The target is a UbiC transcription regulator-associated domain-containing protein from Hungatella.

Target sequence, possibly a single domain: MCRQGFAAHSRRSIMARSASPQLAASLEVPEGTALLVIENIVYDQYDVPIELSIESISGETHQFSFDVFSNS

Starting nanobody, numbered sequentially along the chain: QVQLVESGGGLVQPGGSLRLSCAASGFTFKNYMMNWVRQPPGKGLEWVSAILGDPDETYYADSVEGRFTIIRDNDKKMVYLQMTSLKTEDTAVYYCARVPDGGYTTTVTLKDPEGQGTQVTVSS

Backbone model:
């Protein structure tokens, strides 16, 4: 049976990290600056992970929003 | 022209180890998140592991965490996947894939692989 799954659920993890030298240079902030790192993994109907996204943000200049739905 | 060339696959017994390699060219390697994605026989693509431009920022699917290690060498433009404690369910074609690493704030998604892949078969 050959089939590609479709997006069924996701897991979003939010963590604090210190900006590494590379990330600090890219973000134009000092090394060690506190960042929010948002990891999102999308799973198909068989619980197979099919997408990953990572977002690193400084809370001073950005916000993020997400909706949470019951029975999802 | 962008090229991603996977190698290092083969036939291995359960419990064995294997190291996959991915040679990258044609783009600014350090500006990309690199991923391993696999396609088991007759099934769709499965995300396995990711490593950001910062080699210390690594992520793993639950099914492989603790067994697989993703490594990158920005100077040589190489990505590796060190696999240990292999299981029959790890049998798949493995691809490396790239996604722009926004660095600051960006949402990136994994899409269809660009390389030919390398076959890993775990069988007694």
């Amino acid at each position: 049976m050959c089939r590609q799954g479709f997006a069924a659920h996701s897991r979003r993890s939010i963590m604090a990290r210190s900006a590494s030298p590379q990330l600090a240079a890219s973000l134009e902030v000092p090394e060690g600056t506190a960042l929010l790192v948002i990891e999102n993994i999308v799973y198909d109907q068989y619980d197979v992970p099919i997408e990953l996204s990572i977002e690193s943000i400084s809370g001073e200049t950005h916000q993020f929003s997400f909706d949470v739905f019951s029975n999802s | 022209q962008v090229q991603l060339v996977e190698s290092g696959g083969g036939l291995v017994q359960p419990g064995g180890s294997l190291r996959l390699s991915c040679a990258a060219s044609g783009f600014t390697f350090k500006n990309y998140m690199m991923n391993w994605v696999r396609q088991p026989p007759g099934k769709g693509l499965e995300w396995v592991s990711a490593i950001l431009g910062d080699p210390d920022e690594t992520y793993y699917a639950d099914s492989v965490e603790g067994r697989f290690t993703i490594i990158r060498d920005n100077d040589k433009k190489m990505v590796y996947l060190q696999m240990t404690s292999l299981k029959t369910e790890d049998t798949a074609v493995y691809y490396c894939a790239r996604v722009p690493d926004g660095g600051y704030t960006t949402t990136v998604t994994l899409k269809d692989p660009e390389g030919q892949g390398t076959q890993v078969t775990v069988s007694s």

All structures and binding effects here are model predictions, and experiments could show something different.

## Design 1: G53Q

G53Q leaves predicted binding about the same. The binder's Gly53 only grazes target Gln22, and the much longer glutamine does no more. The starting sequence remains the current lead.

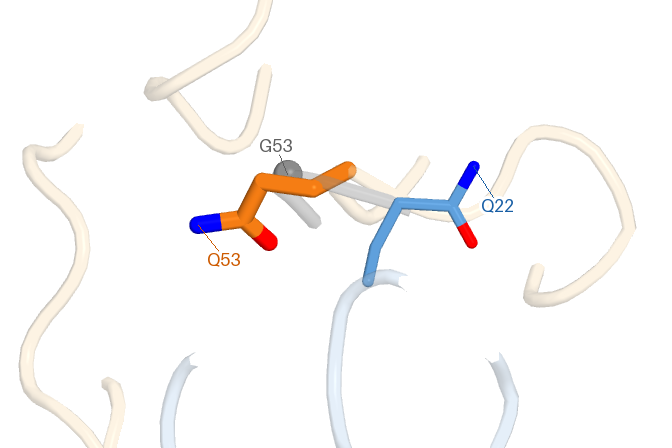
G53Q beside target Gln22, with the old side chain in gray, the new one in orange and target residues in blue. These views use one predicted model apiece and draw its polar contacts as dashes; the description keeps to bonds found in a majority of the models.

## Design 2: T105D

T105D underperforms the current lead in silico and is dropped. The binder's Thr105 rests against target Glu55, so an aspartate would bring two negative charges together. Repulsion is a plausible cause, although the variant cannot be placed reliably enough to read its contacts.

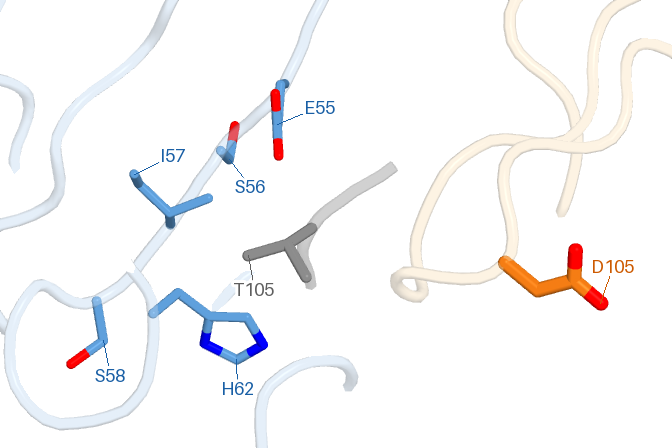
T105D laid onto the earlier design's pose, with target Glu55, Ser56, Ile57, Ser58 and His62.

## Design 3: T106S+L110V

T106S+L110V brings a large predicted gain and becomes the current lead. Previously, binder Thr106 made only glancing contact with target Ile54 and Glu55, as did binder Leu110 with target Ile50. Now Ser106 forms a backbone-to-backbone hydrogen bond with Ile54, while Val110 forms one with Ile50 and packs against it. Binder Thr109 also gains a hydrogen bond to target Glu51.

The smaller side chains may let this binder segment lie close enough to pair with the target strand, as in a beta sheet. Neither mutation can be credited alone.

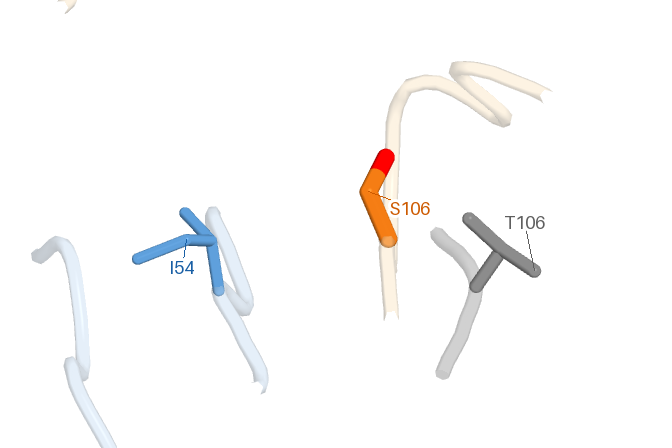
T106S beside target Ile54, with the old binder laid onto the new pose.

## Design 4: V108L+V110L

V108L+V110L performs on a par with the current lead in silico and is not kept. Binder position 108 retains its backbone hydrogen bond to target Leu52 but stops packing against it, a role that binder Met33 takes up. Leu110 still packs against target Ile50 but loses the backbone bond, and binder Thr109 loses its bond to target Glu51. Valine at 110 thus appears dispensable, at least alongside Leu108.

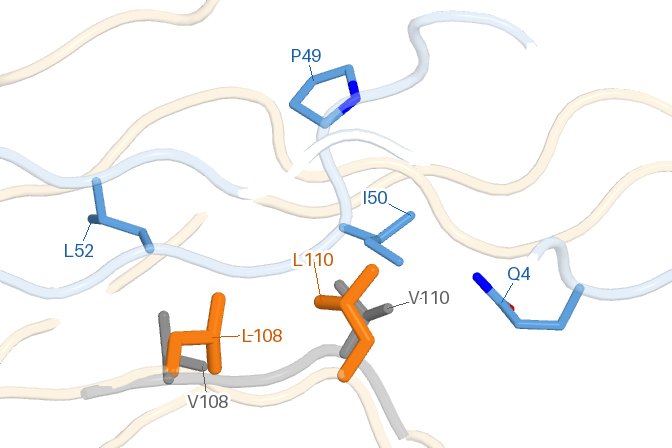
V108L+V110L with target Gln4, Pro49, Ile50 and Leu52.

## Design 5: V108F

V108F outperforms the current lead in silico and is carried forward with T106S+L110V. Phe108 keeps the backbone hydrogen bond to target Leu52 but gives up valine's packing there. The added packing lies elsewhere: binder Met33, Trp47 and Thr109 now meet target Leu52, Ile50 and Glu51, respectively. The ring may therefore help indirectly, by adjusting how the binder sits along the strand.

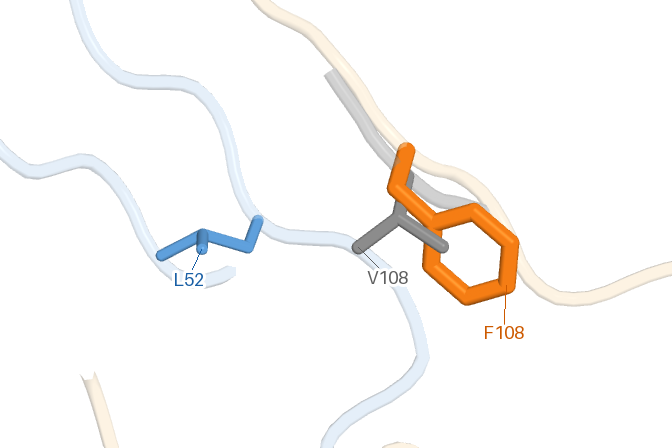
V108F beside target Leu52.

## Design 6: V110F

V110F gives a predicted loss, so valine stays. Binder Val110 both packs against target Ile50 and bonds to its backbone, whereas Phe110 hardly reaches it. Binder Trp47, Tyr59 and Thr109 also lose their packing against target Ile50, Leu52 and Glu51, respectively. The ring is probably too bulky for this end of the paired segment.

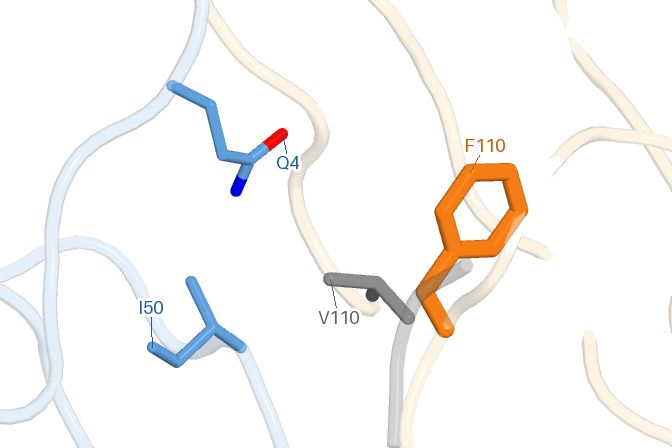
V110F with target Gln4 and Ile50.

## Design 7: Y104M+T109N

Predicted binding holds steady with Y104M+T109N, and neither mutation is adopted. Met104 preserves the backbone hydrogen bond to target Ser56 but lacks tyrosine's packing against target Leu27. Asn109 still hydrogen-bonds to target Glu51, without threonine's packing, and binder Trp47 stops packing against target Ile50. The retained hydrogen bonds may matter more than these side-chain contacts.

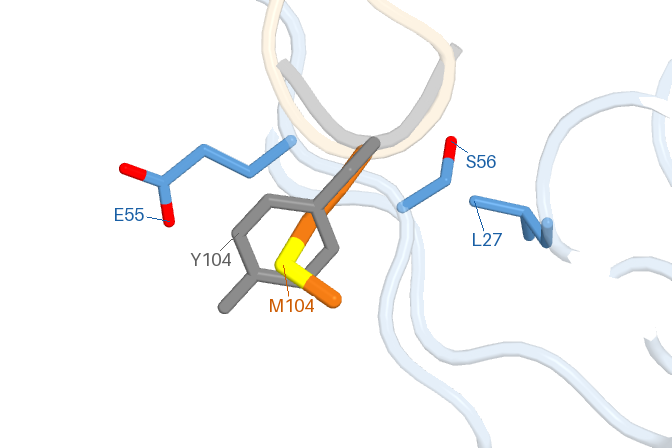
Y104M with target Leu27, Glu55 and Ser56.

## Design 8: S106G+F108N

S106G+F108N causes a large predicted loss and is discarded. In the current lead, Ser106 and Phe108 pair with the backbone of target Ile54 and Leu52; the variant has no dependable pose. Glycine adds flexibility, and asparagine is polar and poorly suited to strands, so either or both could undermine the pairing. Their effects cannot be separated here.

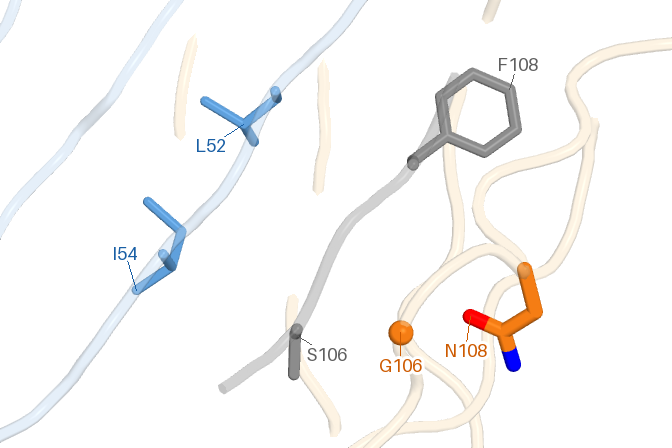
S106G+F108N laid onto the earlier design's pose, with target Leu52 and Ile54.

## Design 9: F108Y

F108Y is about neutral in silico, and the current lead keeps phenylalanine. Tyrosine makes the same backbone hydrogen bond to target Leu52, although binder Met33 no longer packs against that residue. The position seems to accept either ring, with no evident benefit from the hydroxyl.

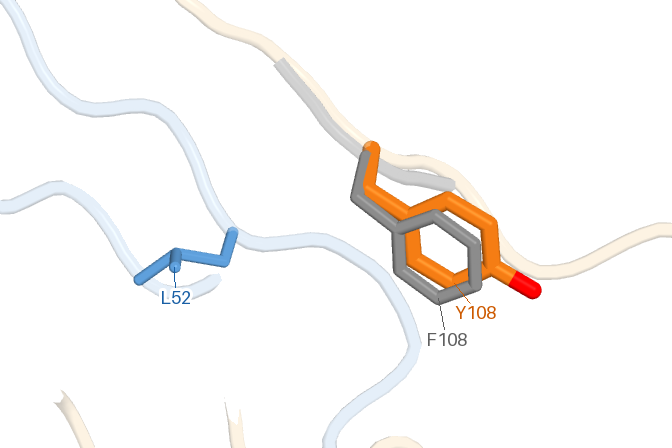
F108Y beside target Leu52.

## Design 10: T105N

T105N makes little predicted difference and is set aside. Binder Thr105 now only brushes target Ile54 and Glu55, while asparagine packs against Glu55. Tolerance of this neutral counterpart of aspartate fits the charge explanation for T105D, though that mutation was made on a different background.

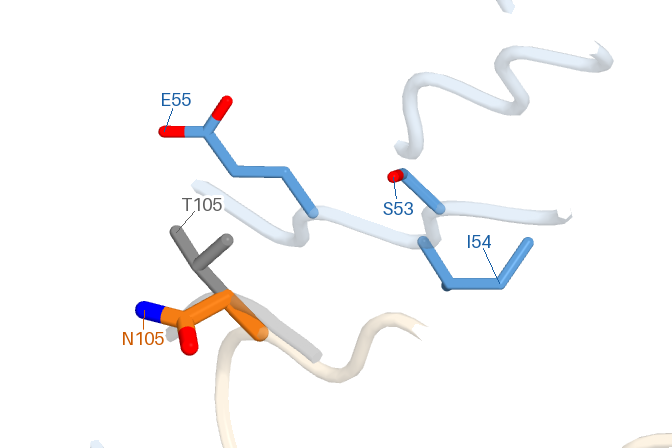
T105N with target Ser53, Ile54 and Glu55.

## Design 11: G103W+T109K

G103W+T109K roughly matches the current lead in silico without replacing it. Binder Gly103 lies at the edge of contact with target Leu23, Ser26, Leu27 and Ser56, and tryptophan settles against the helical Leu23 and Ser26. Lys109 packs against target Glu51 but, despite its complementary charge, loses threonine's hydrogen bond. The two effects may cancel, or both may be small.

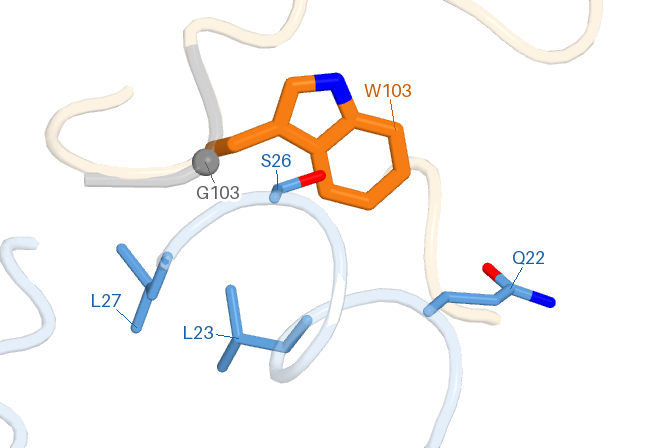
G103W with target Gln22, Leu23, Ser26 and Leu27.

## Design 12: E57L

E57L yields no clear predicted change and is not retained. Glutamate and leucine at this binder position both lie against target Arg17. That suggests the contact depends little on the negative charge.

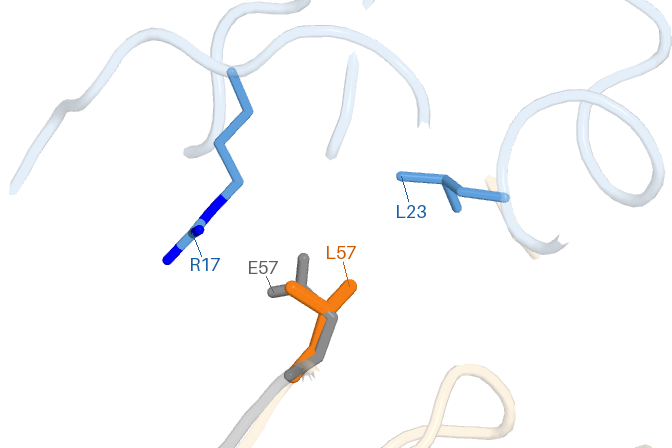
E57L with target Arg17 and Leu23.

## Design 13: E57W+Y59F

With E57W+Y59F, predicted binding is again level, and the current lead stands. Trp57 extends the contact with target Arg17 to Leu23 and Val37. Phe59 covers target Glu39, Leu52 and Ile54 just as tyrosine does, suggesting that the hydroxyl is unnecessary. Binder Met33 loses its packing against target Leu52, which may offset the wider reach of tryptophan.

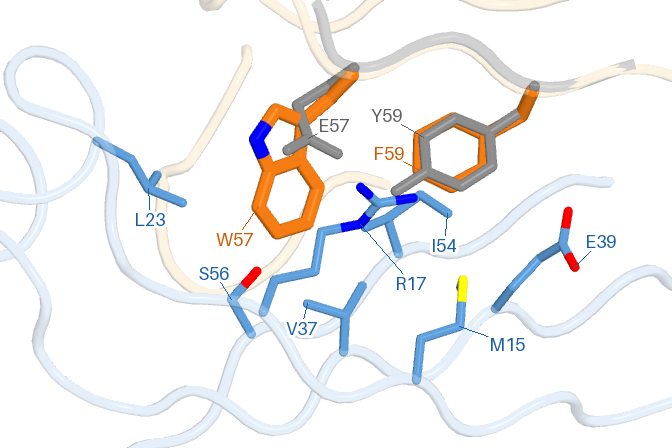
E57W+Y59F with target Met15, Arg17, Leu23, Val37, Glu39, Ile54 and Ser56.

## Design 14: T105Y

T105Y produces neither a clear predicted gain nor a loss, so threonine stays. Tyrosine turns a marginal contact with target Glu55 into packing. Nearby, binder Thr107 trades its packing against target Glu51 for a hydrogen bond to the backbone of target Leu52. As with asparagine, closer contact with Glu55 brings no apparent advantage.

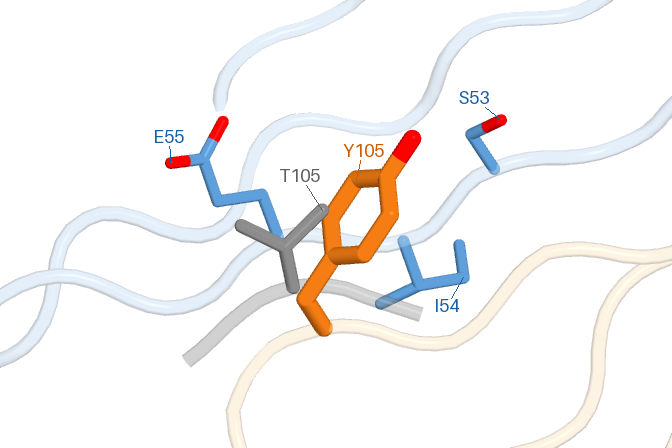
T105Y with target Ser53, Ile54 and Glu55.

## Design 15: Y59R+Y104G

Y59R+Y104G comes out about even in silico and is not carried forward. Arg59 maintains tyrosine's packing against target Glu39, Leu52 and Ile54 and adds a salt bridge to Glu39. Gly104 keeps the backbone bond to target Ser56 but loses the packing against target Leu27.

Binder Met33 and Trp47 also stop packing against target Leu52 and Ile50, respectively, and binder Asp54 loses its hydrogen bond to target Ser20. The salt bridge may compensate for these losses.

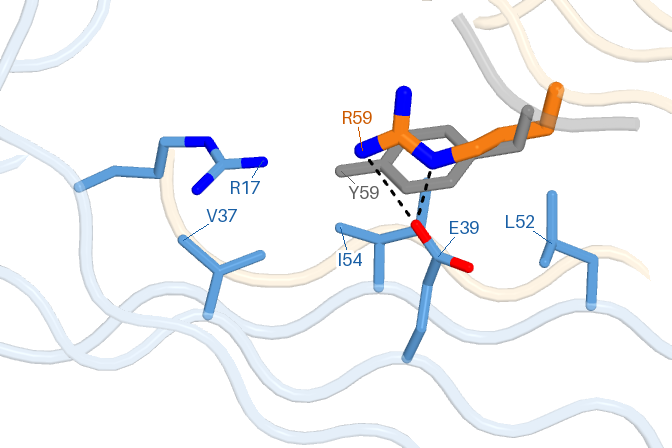
Y59R with target Arg17, Val37, Glu39, Leu52 and Ile54.

## Design 16: P55H+Y59D

P55H+Y59D underperforms in silico, leaving the current lead in place. Binder Pro55 only skims target Gln22, whereas histidine packs against target Ser20. Asp59 gives up tyrosine's packing against target Glu39, Leu52 and Ile54 and puts a negative charge near Glu39.

Binder Met33, Trp47 and Asp54 lose the same contacts as in the previous design, which held level. The contrast points to repulsion and lost packing at 59, although His55 may contribute.

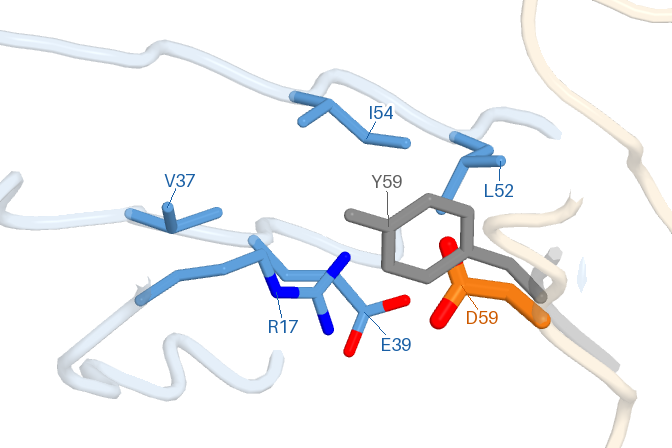
Y59D with target Arg17, Val37, Glu39, Leu52 and Ile54.

## Design 17: D54S+E57Q

D54S+E57Q leaves predicted binding essentially unchanged and is not kept. Binder Asp54 hydrogen-bonds to target Ser20; serine instead packs against target Gln22 and bonds to the backbone of target Leu23. Gln57 retains glutamate's packing against target Arg17 and adds a hydrogen bond to it. This region appears to accept more than one polar arrangement.

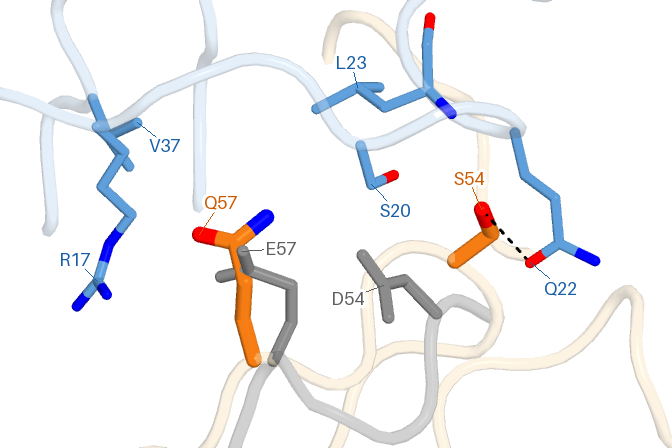
D54S+E57Q with target Arg17, Ser20, Gln22, Leu23 and Val37.

## The final design

The best design overall is Design 5, which carries T106S+V108F+L110V. It shows a large predicted gain over the start, and its interface is modelled with moderate confidence.

Final sequence: QVQLVESGGGLVQPGGSLRLSCAASGFTFKNYMMNWVRQPPGKGLEWVSAILGDPDETYYADSVEGRFTIIRDNDKKMVYLQMTSLKTEDTAVYYCARVPDGGYTSTFTVKDPEGQGTQVTVSS

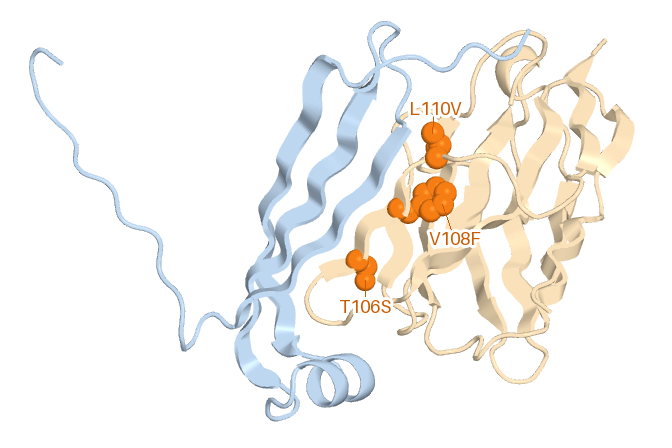
The whole final complex, with the target in pale blue, the binder in pale orange and side chains that differ from the start as orange spheres.

## What this target wants from a binder

The predictions favor a binder segment that pairs with the target strand from Ile50 to Ser56. Binder positions 104, 106, 108 and 110 make backbone hydrogen bonds to target Ser56, Ile54, Leu52 and Ile50, respectively. The favored combination is serine at 106, an aromatic ring at 108 and a compact aliphatic residue such as valine at 110, while the side chain at 104 seems to matter little. In between, binder Thr107 and Thr109 supply hydrogen bonds to target Ser53 and Glu51.

Beside that pairing, binder Trp47 covers target Ile41, Pro49, Ile50 and Leu52. Binder position 59 appears to need a large side chain, aromatic or arginine, that spans target Glu39, Leu52 and Ile54. Binder Leu45, Glu46 and Leu52 add contacts, and binder Asp62 forms a salt bridge with target Arg11, but like Trp47 these are untested by mutation. Extra contacts from binder positions 54, 57, 103 and 105 bring no clear predicted gain in the combinations tried.

The predictions disfavor aspartate at binder position 105, near target Glu55, and probably at 59, near target Glu39. They also argue against a bulky ring at 110 and, most strongly, against glycine at 106 combined with asparagine at 108.